Student: The target is an FMN reductase-like protein from Clostridia.

Target sequence: MGAIRQALQTLPAPVALIGAKDGDRHNITTVAWICQESGDPPQVMVSIAPQRFIHDMIVRSREFMVTVMGEGDEEAALFCGTKSGRDVDKVKELGLPTEPAEVIGVPRIKGALANLECRLVDSLVSGDHTIFVGKVVAATFLEGRRPLVWSRGKMGLL

Starting binder sequence: SSKYAKLYKTPAGKELVDIVQDILDKDPNPDLAYVESILLGYLKKYPDDKEVEGLVNFYLGEP

Tutor: All structures and outcomes here are computed predictions, untested by experiment.

Student: What happens with leucine in place of binder Pro30, a loop residue with no stable target contact?

Tutor: It is computed to be neutral, so the starting binder remains the template, the design we build on. Leucine gains a backbone hydrogen bond with target Arg152, but binder Phe58 loses target Met155, perhaps an even trade.

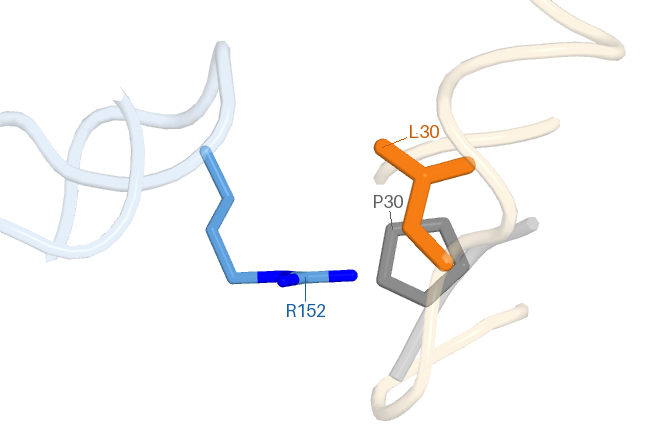
Leucine in place of binder Pro30 near target Arg152, with the old side chain gray, the new one orange and the target blue. These views use one predicted model apiece and draw its polar contacts as dashes; the description keeps to bonds found in a majority of the models.

Student: Binder Leu7 touches target Glu75, Phe79 and Lys83, while binder Glu51 forms a salt bridge with that lysine and binder Leu55 meets target Thr82. What about methionine in place of Leu7, with arginine in place of both Glu51 and Leu55?

Tutor: This design is computed to be strongly unfavorable. No reliable binding arrangement emerges. Added positive charge near target Lys83 may contribute, though the substitutions cannot be judged separately.

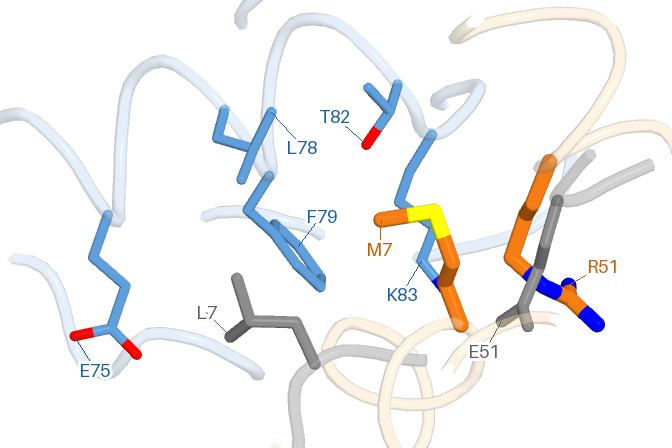
Methionine in place of binder Leu7 and arginine in place of Glu51, overlaid on the earlier pose near target Glu75, Phe79 and Lys83.

Student: And phenylalanine alone in place of Leu7, against target Glu75 and Phe79?

Tutor: That is computed to be unfavorable. The ring keeps both contacts and reaches target Leu94, but the backbone hydrogen bond with target Lys83 disappears. Its bulk may shift the loop.

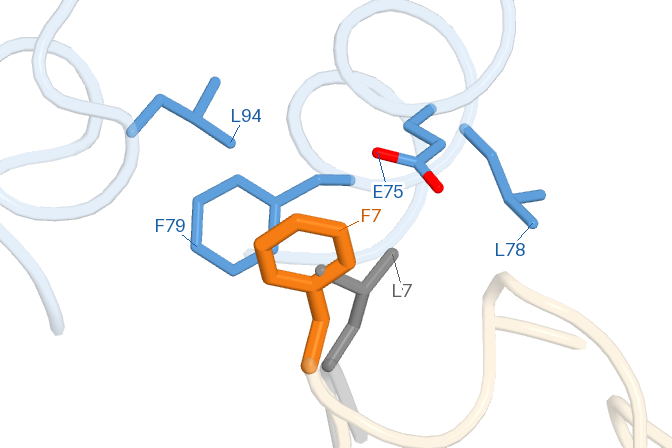
Phenylalanine in place of binder Leu7, with target Glu75, Phe79 and Leu94.

Student: Glu36, on the binder's second helix, touches target Met1 and pairs with target Arg5. How does methionine in its place fare?

Tutor: The substitution is computed to be strongly unfavorable. Methionine only grazes Arg5 and leaves Met1. An uncharged side chain cannot form the salt bridge, which probably matters here.

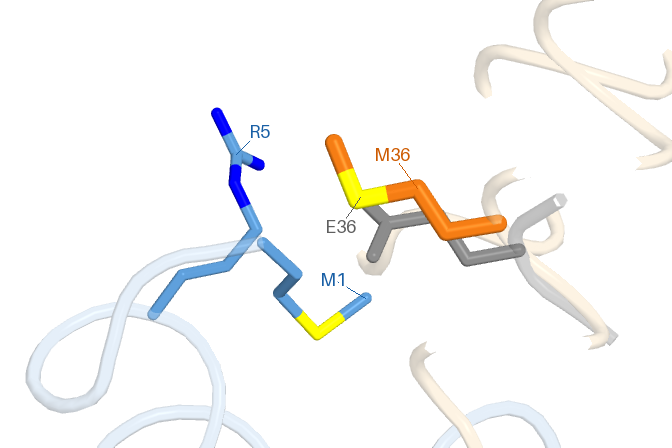
Methionine in place of binder Glu36, with target Met1 and Arg5.

Student: What about tryptophan in place of Glu51, the third-helix partner of target Lys83?

Tutor: It is computed to be highly unfavorable, and the binder cannot be placed with confidence. Both arginine and tryptophan remove the negative charge here, suggesting that the lysine favors an acidic partner, though size may also matter.

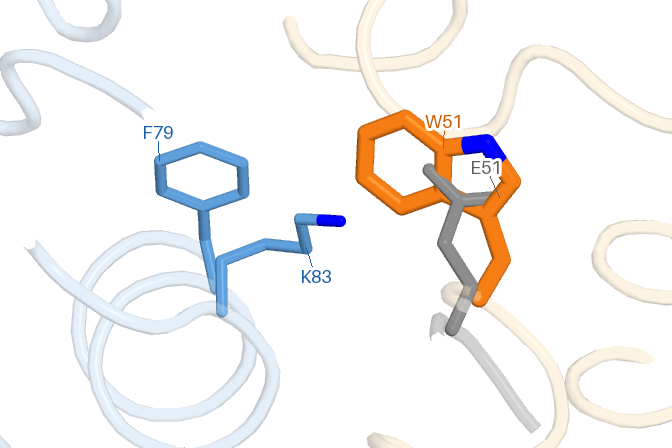
Tryptophan in place of binder Glu51, with target Phe79 and Lys83.

Student: Suppose the binder has alanine in place of Lys6, methionine in place of Lys9 and tyrosine in place of Glu62. On the target, the originals respectively pair with Glu75, brush Glu93, and contact Trp33 and His129.

Tutor: The combination is computed to be unfavorable. Alanine and methionine make no lasting contact, and tyrosine only skims Trp33. Losing the Glu75 salt bridge or the His129 hydrogen bond could be responsible.

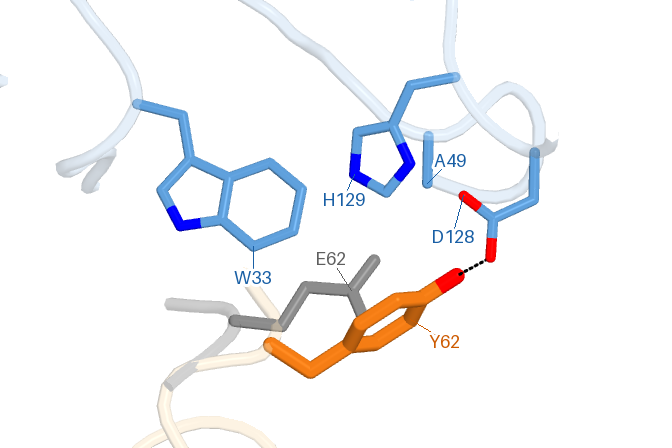
Tyrosine in place of binder Glu62, with target Trp33 and His129.

Student: Binder Leu60, on the third helix, just brushes target Gln9. What does glutamate in its place do?

Tutor: The effect is computed to be strongly unfavorable, with no dependable placement on the target. So slight an original contact doesn't explain this. Leucine might support the binder's own fold.

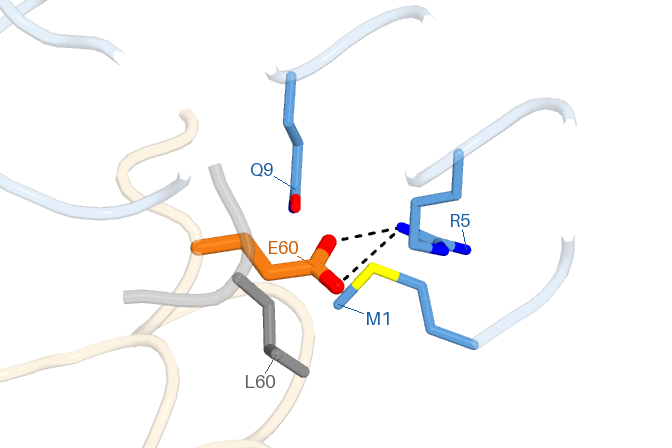
Glutamate in place of binder Leu60, with target Met1, Arg5 and Gln9.

Student: Consider phenylalanine in place of Tyr8, serine in place of Ala33 and tryptophan in place of Phe58. Binder Tyr8 hydrogen-bonds to target Thr82 and touches Lys83, binder Ala33 has no stable contact, and binder Phe58 lies against target Leu78, Gly81, Thr82, Trp150 and Met155.

Tutor: Together they are computed to be favorable, and this design becomes the template. Binder Phe8 loses the hydrogen bond but adds target Leu78, while binder Ser33 grazes target Met1 and Gln6. From the third helix, binder Trp58 gains target Thr30 and Ala77, though it drops Trp150. Broader nonpolar packing plausibly helps, but no single substitution can take the credit.

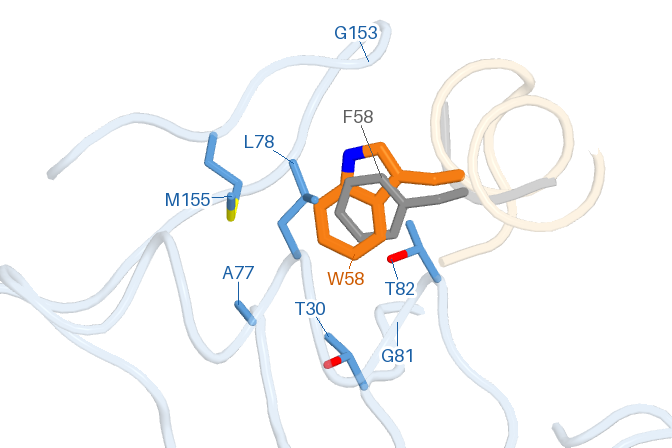
Tryptophan in place of binder Phe58, with target Thr30, Ala77, Leu78, Gly81, Thr82 and Met155.

Student: What about isoleucine in place of Lys6, proline in place of Leu7 and tyrosine in place of Glu36? Between them, the loop pair hold target Glu75, Phe79 and Lys83, and the glutamate holds target Met1 and Arg5.

Tutor: This set is computed to be very unfavorable. Isoleucine has no stable partner, proline keeps only Phe79, and tyrosine only Met1. The lost salt bridges and hydrogen bonds are likely causes.

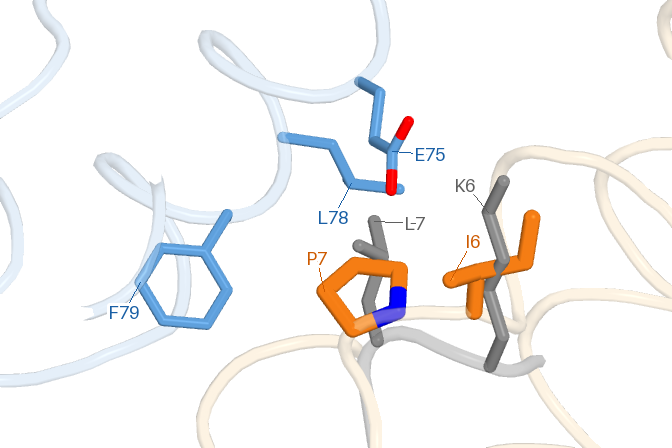
Isoleucine in place of binder Lys6 and proline in place of Leu7, with target Glu75, Leu78 and Phe79.

Student: Binder Phe8 rests on target Leu78, Thr82 and Lys83. What if glutamine takes its place?

Tutor: Glutamine is computed to be unfavorable. It hydrogen-bonds to Lys83 but gives up the ring's packing, which appears to be worth more.

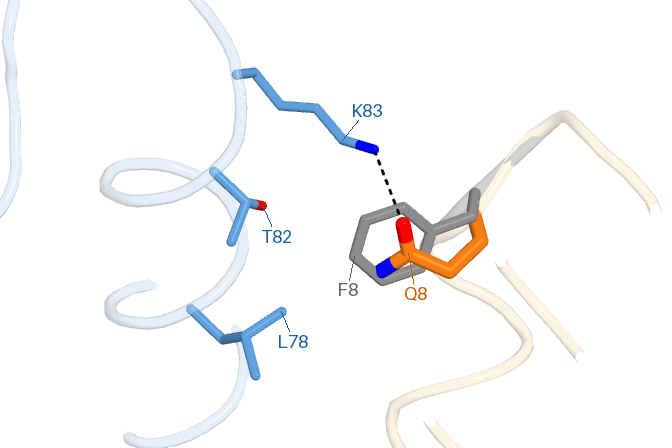
Glutamine in place of binder Phe8, with target Leu78, Thr82 and Lys83.

Student: How about arginine in place of Lys9, phenylalanine in place of Leu55 and leucine in place of Glu62? In this template, those residues respectively pair with target Glu93, graze Thr82 and lean on Trp33.

Tutor: The design is computed to be strongly unfavorable. Arginine and leucine make no stable contact. Binder Phe55 reaches target Leu78, while binder Phe8 loses target Leu78 and Lys83, and binder Leu7 loses target Phe79. The new ring may crowd that loop, though its effect isn't isolated.

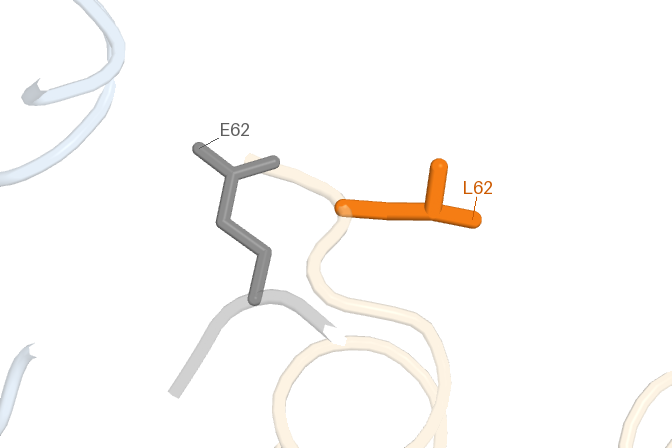
Leucine in place of binder Glu62, with the old binder overlaid on the new pose and no target residue close enough to draw.

Student: Take tryptophan in place of both Phe8 and Leu60, with glutamate in place of Asp27. The phenylalanine covers target Leu78, Thr82 and Lys83, while the leucine and aspartate make backbone hydrogen bonds with target Gln9 and Lys154, respectively.

Tutor: These are computed to be highly unfavorable together. Binder Glu27 keeps its bond, Trp60 moves to target Arg5, and Trp8 lies on target Leu78 and Phe79. Binder Lys6 loses its salt bridge and Leu7 its backbone hydrogen bond, so the larger ring beside them may displace the loop.

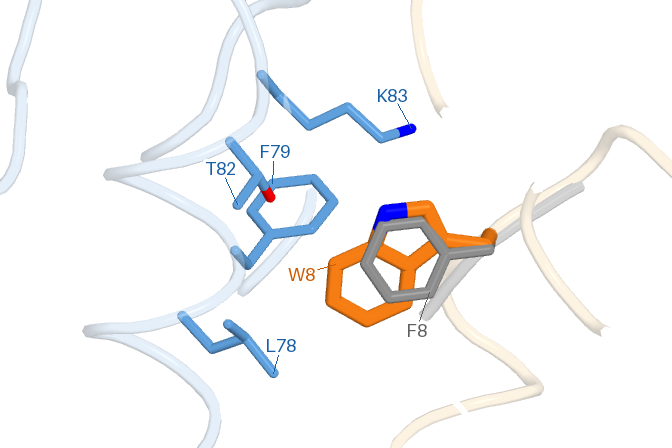
Tryptophan in place of binder Phe8, with target Leu78, Phe79, Thr82 and Lys83.

Student: And arginine in place of Tyr4, a binder loop residue lying against target Glu75 and Leu78?

Tutor: That is computed to be unfavorable. Arginine keeps only Leu78, and binder Lys6 loses its pairing with target Glu75. Tyrosine's ring may help position this stretch.

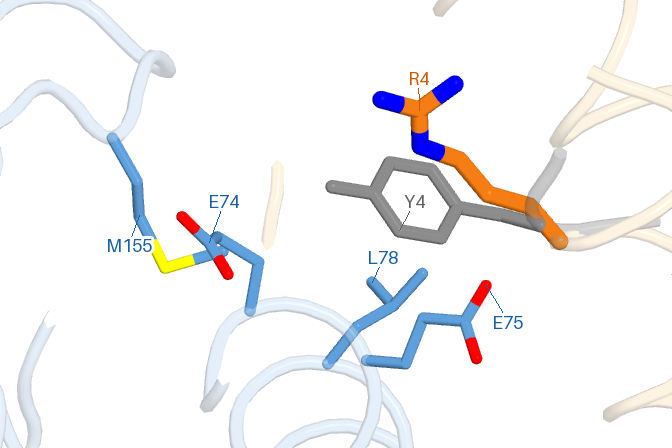
Arginine in place of binder Tyr4, with target Glu74, Glu75 and Leu78.

Student: The binder's terminal Pro63 touches target Ala32 and Trp150 and makes a backbone hydrogen bond with target Arg52. What does phenylalanine in its place do?

Tutor: Phenylalanine is computed to be favorable and joins the template. It keeps the packing, adds target Thr30 and Val31, and exchanges the Arg52 bond for a backbone-to-backbone one with Ala32. The ring probably fills this patch better, and unlike proline, phenylalanine has a backbone NH to donate. Elsewhere, binder Ser33 gains a hydrogen bond to target Gln6, and binder Glu62 a salt bridge to target Arg5.

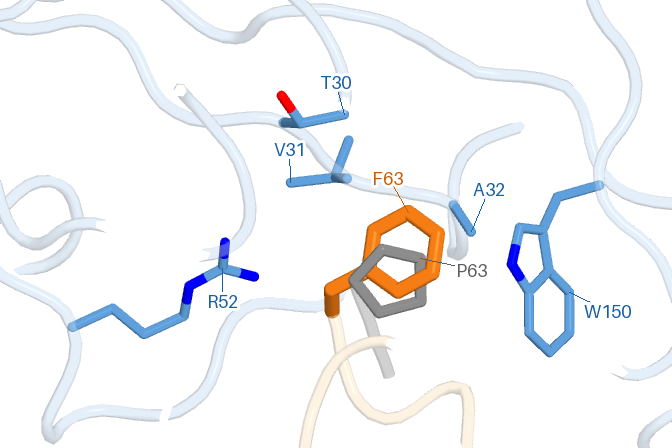
Phenylalanine in place of binder Pro63, with target Thr30, Val31, Ala32, Arg52 and Trp150.

Student: What about alanine in place of Leu7, with lysine in place of both Leu32 and Leu55? Binder Leu7 still holds target Glu75, Phe79 and Lys83, binder Leu32 meets target Met1 and Arg152, and binder Leu55 brushes target Thr82.

Tutor: The result is computed to be strongly unfavorable. There is no trustworthy pose to read contacts from. Lost nonpolar surface, or positive charges near target Arg152 and Lys83, could contribute.

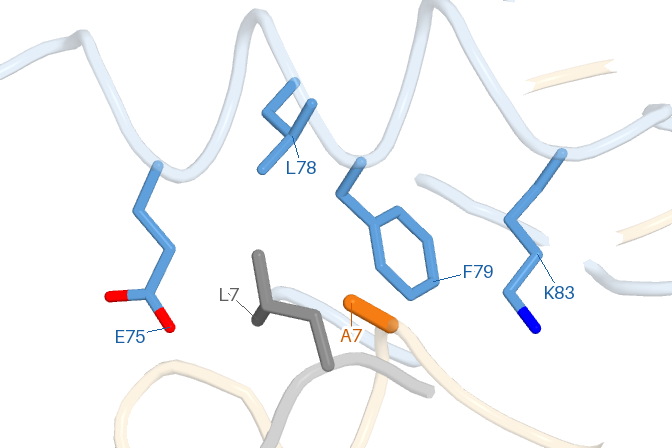
Alanine in place of binder Leu7, with target Glu75, Phe79 and Lys83.

Student: Suppose we have glutamate in place of Pro28, phenylalanine in place of Glu62 and proline in place of Phe63. On the target, the first original grazes Lys154, the second engages Arg5 and Trp33, and the third covers the patch around Ala32.

Tutor: This is computed to be unfavorable. Binder Glu28 still only grazes the lysine. Binder Phe62 takes over the patch without the backbone bond to Ala32, Pro63 makes only glancing contacts, and the salt bridge to target Arg5 is gone. Moving the ring seems to preserve packing at the expense of polar contacts.

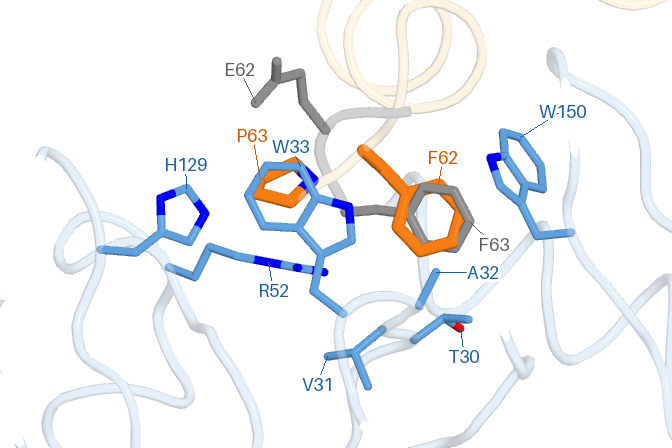
Phenylalanine in place of binder Glu62 and proline in place of Phe63, with target Thr30, Val31, Ala32, Trp33 and Trp150.

Student: And asparagine in place of Lys6, tyrosine in place of Glu36 and leucine in place of Trp58? The lysine pairs with target Glu75, the glutamate bonds to target Met1's backbone, and the tryptophan spans the surface around target Leu78.

Tutor: The combination is computed to be unfavorable. Asparagine loses the salt bridge, tyrosine touches target Met1 and Arg5 without the hydrogen bond, and leucine falls short of target Thr30, Ala77 and Met155. Any of these losses might matter.

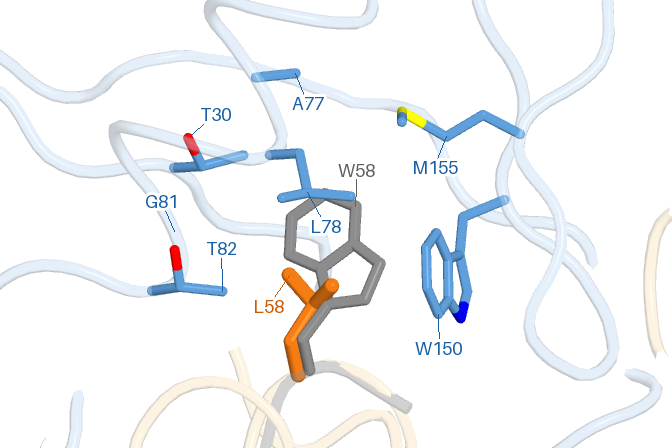
Leucine in place of binder Trp58, with target Thr30, Ala77, Leu78, Trp150 and Met155.

Student: Which design is best overall?

Tutor: The one with phenylalanine in place of Tyr8, serine in place of Ala33, tryptophan in place of Phe58 and phenylalanine in place of Pro63. It is computed to be far more favorable than the start, with a confidently predicted interface.

Final binder sequence: SSKYAKLFKTPAGKELVDIVQDILDKDPNPDLSYVESILLGYLKKYPDDKEVEGLVNWYLGEF

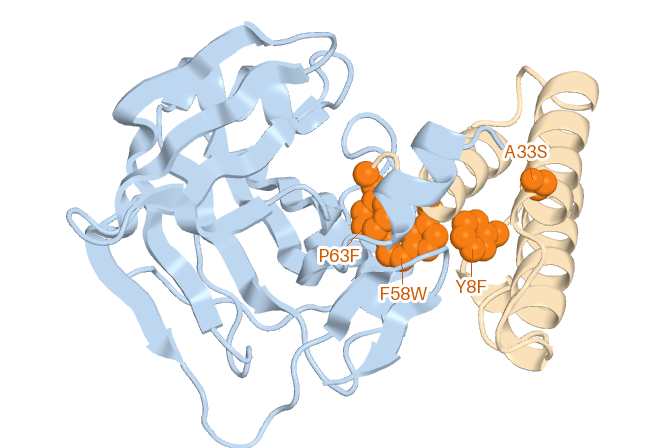
The final complex, with the target pale blue, the binder pale orange and side chains that differ from the start as orange spheres.

Student: So what does this target want from a binder?

Tutor: The predictions favor aromatic packing: binder Phe63 on target Thr30, Val31, Ala32 and Trp150, binder Trp58 around target Ala77 to Thr82, and binder Phe8 on target Leu78, Thr82 and Lys83. Only Phe63 shows its gain over the starting residue in isolation. Binder Tyr4 and Leu7 suit the surface near target Glu75.

They also favor glutamate at binder position 51, facing target Lys83, and at 36, near target Met1 and Arg5. Binder Lys6 and Glu62 look worth keeping, though that evidence comes from combined substitutions. In the binder, the predictions argue against removing those acids, making position 8 polar, enlarging position 7 and perhaps 8, or putting arginine at 4 or glutamate at 60.